User: A tryptophan stands out among the mostly aliphatic and polar side chains at this beta-strand site on Pectobacterium single-stranded DNA-binding protein.

The target is: MSLLLQGKFLGARNREFTNNSGSYSFYELGVENLRPDGWGGQQSVQTAVRIPKKFVDAGILDKFQRLVGKNVLVPVWVDAYSGKNGATVQITLESDLIDVLPDQK

The starting minibinder, 68 residues long, is: QNPVPKLRPKGEQPPEEVIEVARIVLEAYRKSRRPEERYVAEAILAILEEYNYDQELRDEFREALRNQ

How should I read the trials?

Advisor: Every structure and binding effect here is computed, not measured. Each trial edits the running best. Edited residues belong to the binder, and the residues they contact belong to the target.

User: The first trial is Pro9Ile, Val21Ile and Glu27Gln. Pro9 grazes Ser2 and Leu3, Val21 grazes Met1, Val78 and Ala80, and Glu27 rests on Ala87. Tighter or looser?

Advisor: Much looser, by prediction. No reliable pose emerges, so contacts cannot explain it.

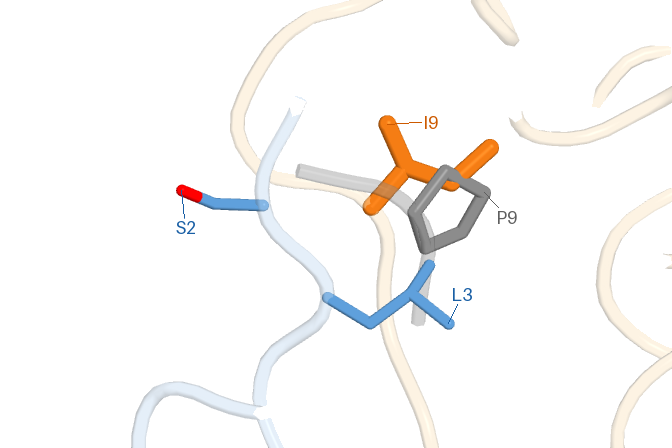
Pro9Ile near target Ser2 and Leu3, with the old side chain gray, the new one orange and target residues blue. Here and below, any dashes link polar atoms that lie close in one sampled model; the description keeps to bonds found in a majority of the models.

User: Tell me what Arg8Leu with Tyr39Phe does to affinity. Arg8 pairs its backbone with Leu4 and touches Leu73; Tyr39 lies against Asn33 and Val45.

Advisor: It lowers predicted affinity. Phe39 keeps both contacts, while Leu8 keeps the backbone hydrogen bond but loses Leu73. That loss or the missing tyrosine hydroxyl could be responsible.

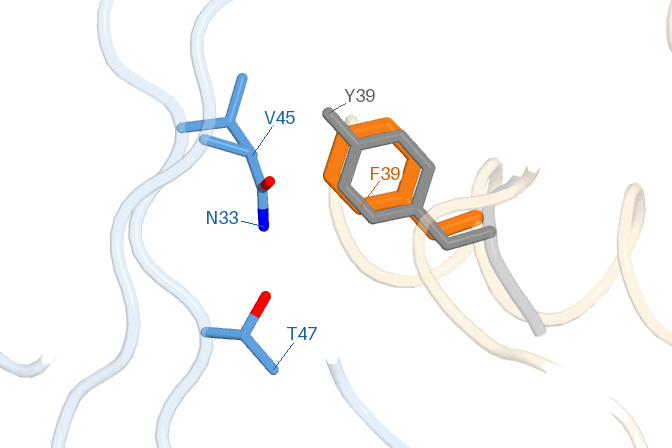
Tyr39Phe with target Asn33, Val45 and Thr47.

User: Imagine Lys6Gln, Ala28Ser and Tyr39His. Lys6 pairs its backbone with Gln6 and, like Tyr39, touches Asn33; Ala28 sits on Ala87. How would affinity compare?

Advisor: Far lower predicted affinity. The model cannot place the binder confidently, leaving the cause open.

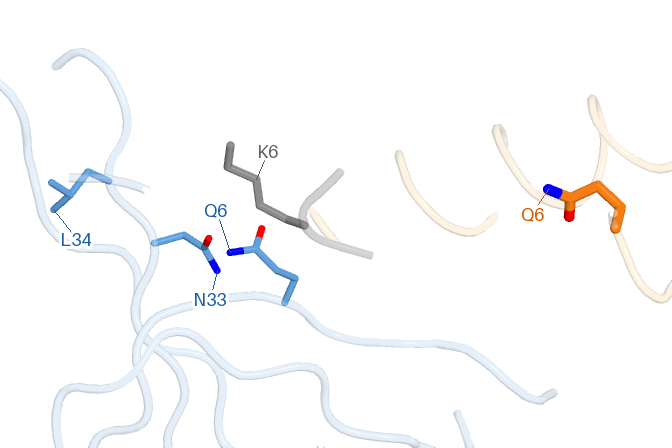
Lys6Gln, overlaid on the earlier pose, with target Gln6, Asn33 and Leu34.

User: Glu27 contacts Ala87, and Pro35, in the second helix, contacts Arg35 and Val45. Does Glu27Phe with Pro35Tyr outperform the running best?

Advisor: No, it is predicted to underperform. The binder shifts, neither ring finds a steady contact, and binder Tyr39 leaves Asn33. The added bulk may fit poorly.

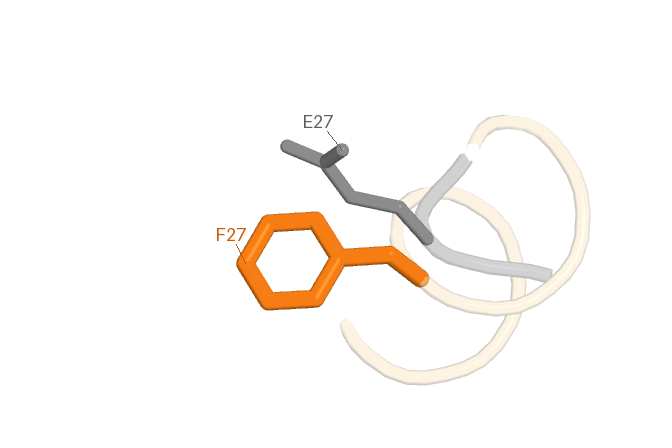
Glu27Phe, with the old binder overlaid on the new pose and no target residue near enough to draw.

User: Glu27 touches Ala87 and Glu36 touches Thr47. Is Glu27Lys with Glu36Asp tighter or looser?

Advisor: Neither; predicted affinity is about the same, and the starting design stays. Both contacts survive, suggesting that position 27 tolerates either charge and position 36 a shorter acid.

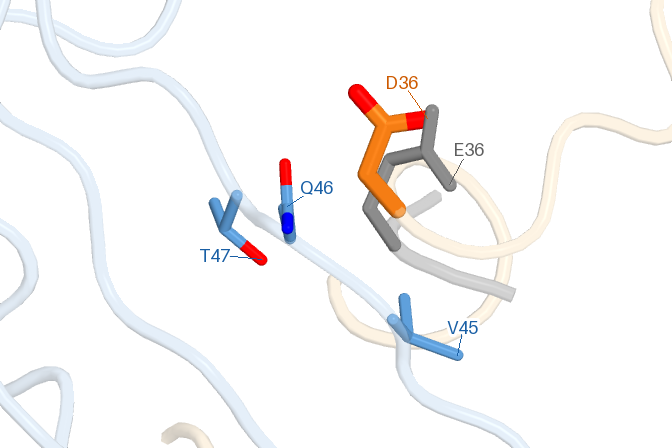
Glu36Asp with target Val45, Gln46 and Thr47.

User: What do Ile24Leu, Ala28Gly and Glu37Met do? Ile24 covers Ala80, Tyr81, Ser82 and Ala87, Ala28 meets Ala87, and Glu37 brushes Val89.

Advisor: They lower predicted affinity sharply. Met37 settles on Val89 and binder Val21 gains Met1, but Leu24 loses Ser82 and Gly28 hardly reaches Ala87. Glycine may also destabilize the first helix.

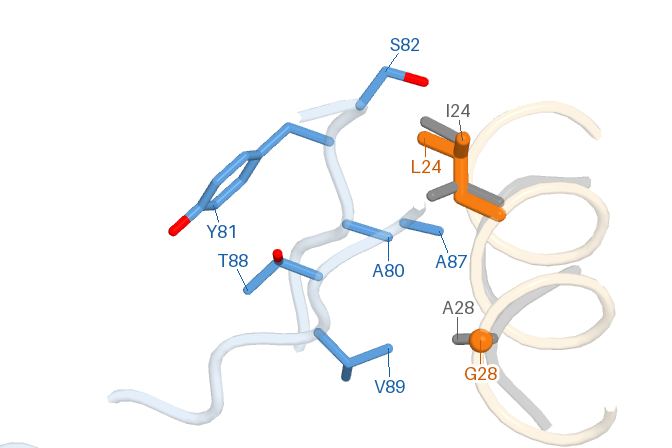
Ile24Leu and Ala28Gly with target Ala80, Tyr81, Ser82, Ala87, Thr88 and Val89.

User: Suppose Pro5Asn, Glu27Ala and Ala28Glu. Pro5 skims Gln6, and the other two lie on Ala87. How would affinity compare?

Advisor: It is predicted to be much lower, with no trustworthy pose. Glutamate may crowd the space alanine occupies at 28, though that is conjecture.

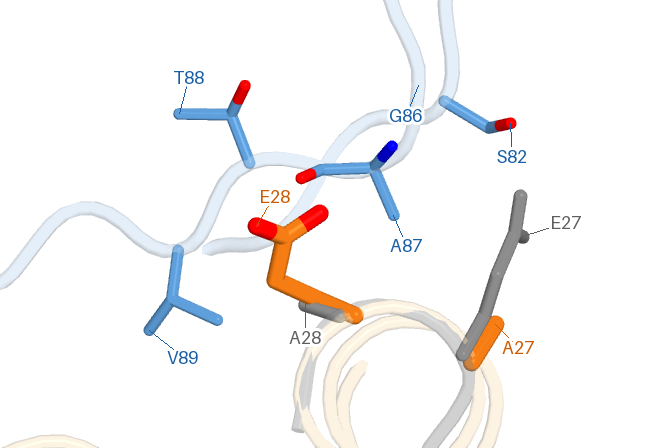
Ala28Glu and Glu27Ala, overlaid on the earlier pose, with target Ser82 and Gly86 through Val89.

User: Leu7 contacts Leu3 and Leu5, Val25 contacts Val89, and Ala28 contacts Ala87. Do Leu7Pro, Val25Ile and Ala28Met beat the running best?

Advisor: No, they fall far behind in the prediction, without a dependable pose. Proline could distort the loop, or the larger side chains could push the helix away.

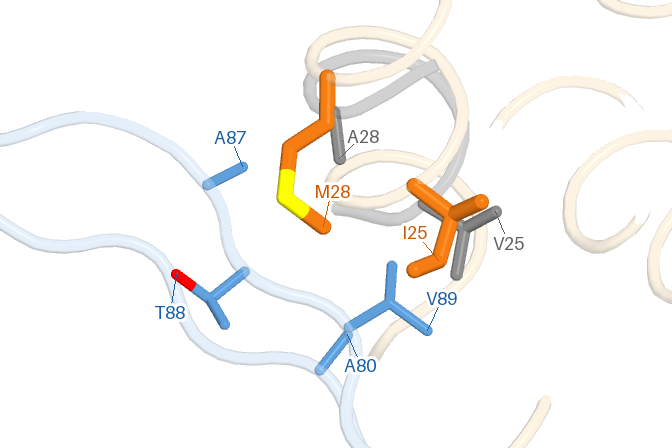
Ala28Met and Val25Ile, overlaid on the earlier pose, with target Ala80, Ala87, Thr88 and Val89.

User: Take Pro5Ala, Arg8Leu and Ile44Leu. Pro5 brushes Gln6, Arg8 engages Leu4 and Leu73, and Ile44 rests on Met1. Tighter or looser?

Advisor: Far looser, as modelled. The binder moves: Ala5 grazes Thr88 and Gln90, Leu8 pairs with Ala87, and Leu44 meets Ala80. Binder Lys10 loses its backbone bond to Ser2, and binder Tyr39 loses Asn33. The new arrangement apparently replaces the old one poorly.

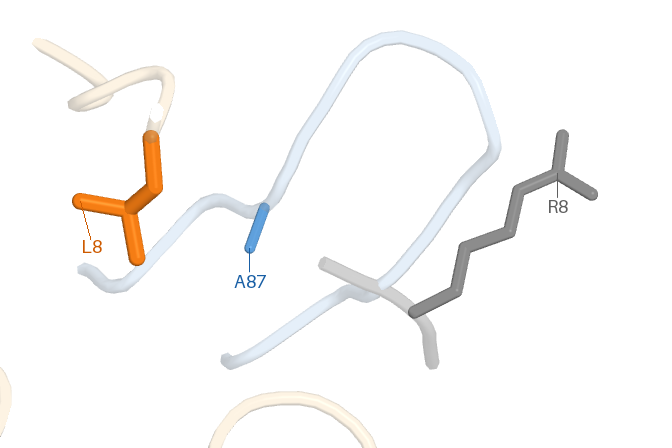
Arg8Leu beside target Ala87, with the old binder overlaid on the new pose.

User: Gln13 hydrogen-bonds to the Ser2 backbone, and Glu27 touches Ala87. Tell me what Gln13Thr with Glu27Lys does.

Advisor: It lowers predicted affinity. Thr13 loses the bond and only skims Met1, while Lys27 keeps Ala87 and binder Val40 gains Ile91. Since Lys27 was tolerated earlier, the shorter threonine is the likelier cause.

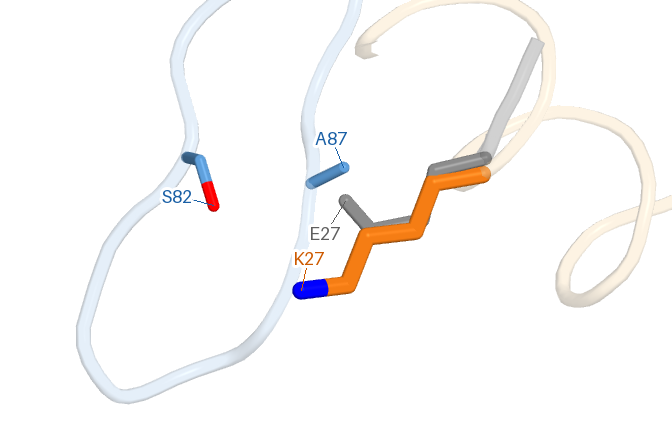
Glu27Lys with target Ser82 and Ala87.

User: Picture Val18Ala with Gln68Met. Val18 lightly touches Met1, and Gln68 lightly touches Arg35. How would affinity compare?

Advisor: Comparable, by prediction, so the starting design remains. Ala18 still grazes Met1, Met68 leans on Arg35, and binder Val21 gains Met1. Extra contact brings no evident benefit here.

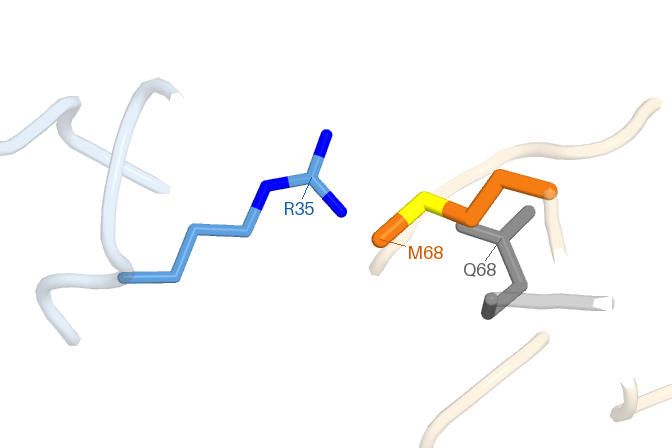
Gln68Met with target Arg35.

User: Do Pro5Val, Lys6Pro and Ile24Lys outperform the running best? Pro5 skims Gln6, Lys6 engages Gln6 and Asn33, and Ile24 spans Ala80, Tyr81, Ser82 and Ala87.

Advisor: Yes, they are predicted to, and all three carry forward. Val5 grazes Leu4, Pro6 grazes Leu3, and Lys24 keeps Ala80. Binder Val21 gains Met1 and Asp79, and binder Ala28 gains Thr88. The loop seems to slide along the target strand, and lysine may suit the nearby Asp79, but no edit can be credited alone.

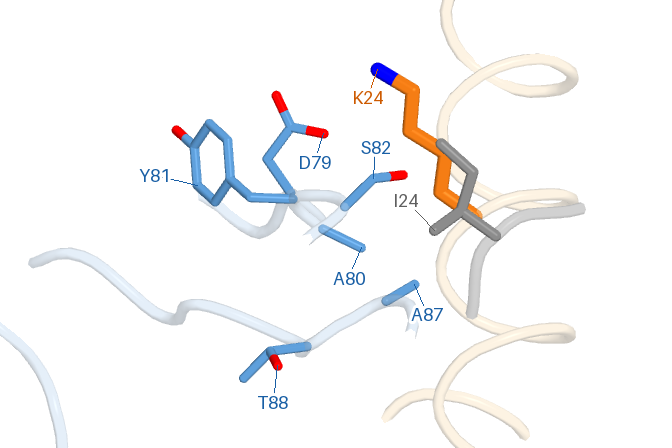
Ile24Lys with target Asp79 through Ser82, Ala87 and Thr88.

User: Now Pro3Val, Ala28Ser and Pro35Arg. Pro3 touches Asn33, Ala28 touches Ala87 and Thr88, and Pro35 touches Arg35 and Val45. Tighter or looser?

Advisor: Looser, in the prediction. Val3 moves to Arg35. Ser28 adds hydrogen bonds to the Thr88 and Val89 backbone, and the binder's new arginine bonds to Gln43 while keeping Val45, but binder Glu27 loses Ala87. The new bonds may not repay the loss of two rigid prolines.

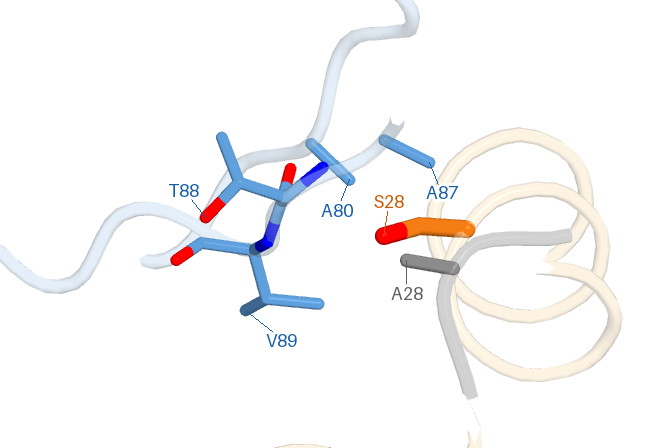
Ala28Ser with target Ala80, Ala87, Thr88 and Val89.

User: Neither Arg8 nor Glu17 has a steady target contact in the running best. What does Arg8Tyr with Glu17Tyr do to affinity?

Advisor: It raises predicted affinity greatly, and both carry forward. Tyr17, in the first helix, lies against Met1 and Trp77, while Tyr8 finds no lasting partner. An aromatic ring covering that nonpolar patch is the likely reason, although Tyr17 is not tested alone.

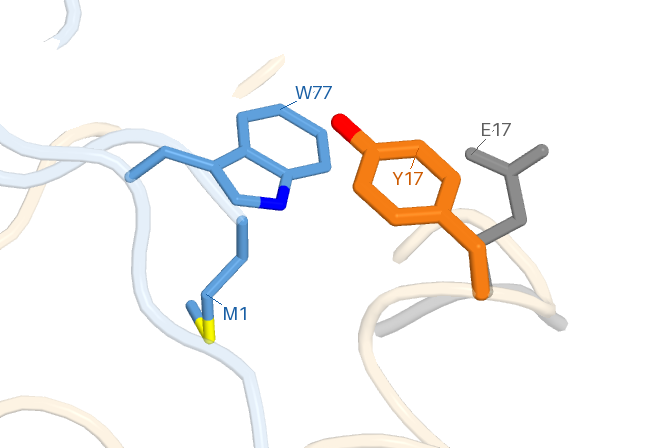
Glu17Tyr with target Met1 and Trp77.

User: Imagine Val5Ile with Glu36Gln. Val5 now pairs its backbone with Leu4, and Glu36 rests on Thr47. How would affinity compare?

Advisor: Much lower, as computed. Gln36 keeps Thr47, but Ile5 loses steady contact. The broken backbone pairing may explain it, though the lost charge could also matter.

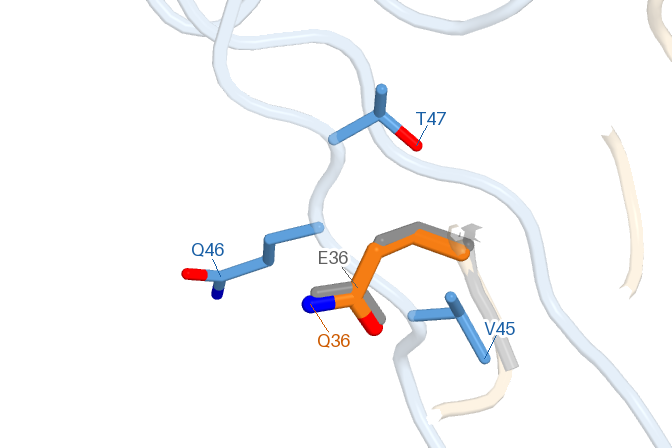
Glu36Gln with target Val45, Gln46 and Thr47.

User: Val4 contacts Leu3, Val18 contacts Met1, and Tyr39 contacts Asn33 and Val45. Do Val4Pro, Val18Leu and Tyr39Glu outperform the running best?

Advisor: No, predicted binding is far weaker, in a different pose. Pro4 skims Asn33, Arg35 and Val45, Leu18 loses contact, and Glu39 forms a salt bridge with Arg35. That ion pair seemingly cannot replace the lost packing.

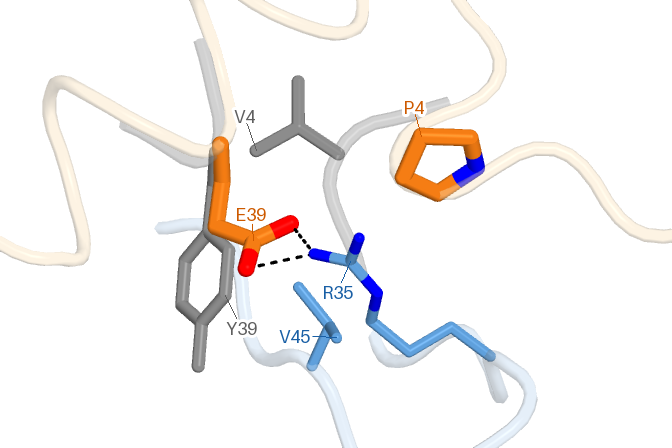
Tyr39Glu and Val4Pro with target Arg35 and Val45, the old binder overlaid on the new pose.

User: Consider Pro3Val, Pro6Tyr and Ile47Val. Pro3 pairs its backbone with Gln6 and touches Asn33, Pro6 grazes Leu3, and Ile47 grazes Met1 and Leu3. Tighter or looser?

Advisor: Much looser by prediction, with no convincing pose. The prolines may help hold the loop in shape, but no contacts are available to confirm it.

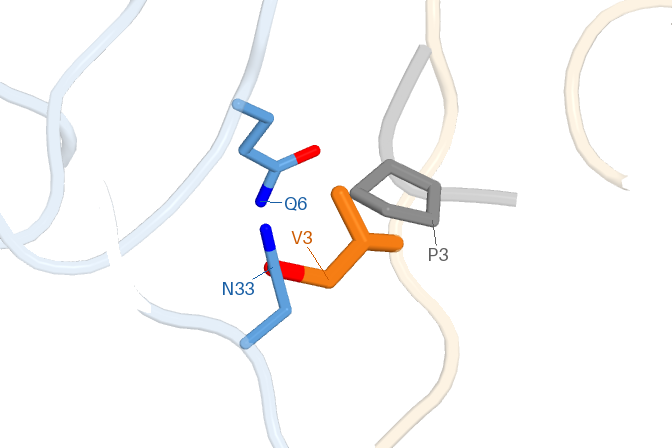
Pro3Val with target Gln6 and Asn33.

User: Val5 pairs with the Leu4 backbone, and Glu27 sits on Ala87. Tell me what Val5Ala with Glu27Gln does.

Advisor: It lowers predicted affinity steeply. Ala5 keeps the pairing, and Gln27 only brushes Ala87. These small contact changes do not explain so large a drop, though alanine favors strand geometry less than valine does.

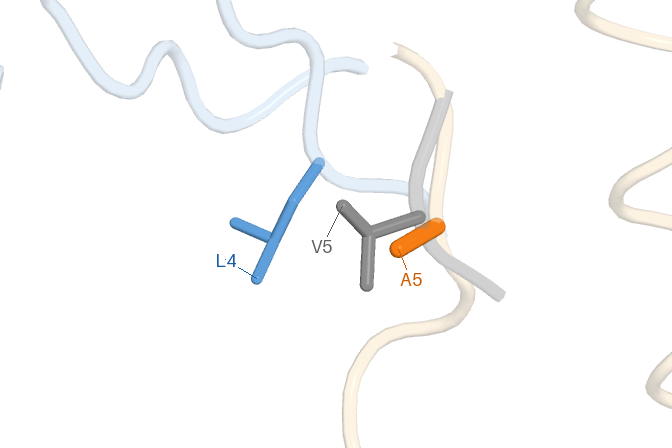
Val5Ala with target Leu4.

User: Suppose Lys24Glu, Ala28Lys and Val40Ile. Lys24 now forms a salt bridge with Asp79, touches Ala80 and bonds to its backbone. Ala28 meets Ala87 and Thr88, and Val40 skims Leu3, Val78 and Ile91. How would affinity compare?

Advisor: Far lower predicted affinity. Glu24 lies along Ala80, Tyr81 and Ser82 without the salt bridge, Lys28 touches Ala87 and Val89, and Ile40 meets Ile91. The pose shifts: binder Tyr17 gains a bond to the Met1 backbone, but binder Pro3 and Val5 lose their backbone pairing, and Pro3 leaves Asn33. Repulsion from Asp79 and bulk at 28 are plausible causes.

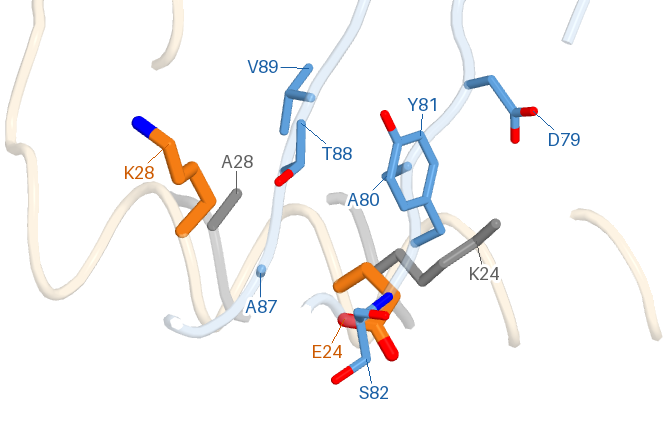
Lys24Glu and Ala28Lys with target Asp79 through Ser82 and Ala87 through Val89.

User: Which design is best overall?

Advisor: The one carrying Pro5Val, Lys6Pro, Arg8Tyr, Glu17Tyr and Ile24Lys. It is predicted to bind far better than the start, with a confidently modelled interface.

Its sequence is: QNPVVPLYPKGEQPPEYVIEVARKVLEAYRKSRRPEERYVAEAILAILEEYNYDQELRDEFREALRNQ

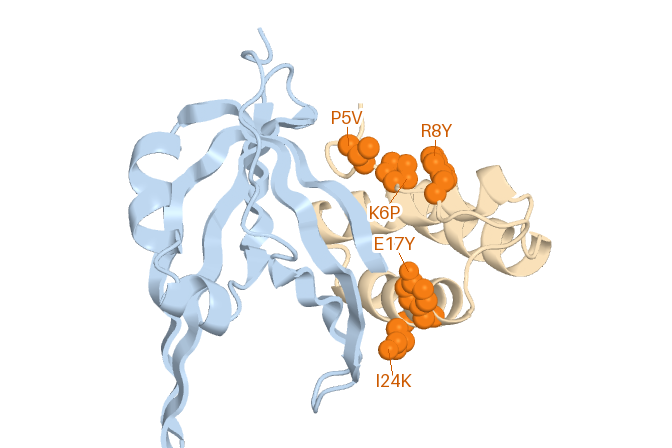
The final complex, target pale blue and binder pale orange, with side chains changed from the start as orange spheres.

User: What does this target want from a binder?

Advisor: The predictions favor a loop running along the target's first strand. Binder Pro3 and Val5 pair their backbones with target Gln6 and Leu4, while binder Val4 and Leu7 supply nonpolar packing around target Leu3.

On the first helix, they favor an aromatic residue at 17 against target Met1 and Trp77, lysine at 24 beside target Asp79, valine at 25 on target Val89, and alanine at 28 against target Ala87 and Thr88. Binder Val18, Val21 and Ile44 also cover target Met1. On the second helix, they favor Pro35 and Tyr39 over target Val45, and an acid at 36 by target Thr47.

They disfavor disturbing the loop's pairing, replacing Ala28 or Tyr39, an acid at 24, and rings at 27 and 35. Because every trial combines edits, these preferences are inferences from combinations.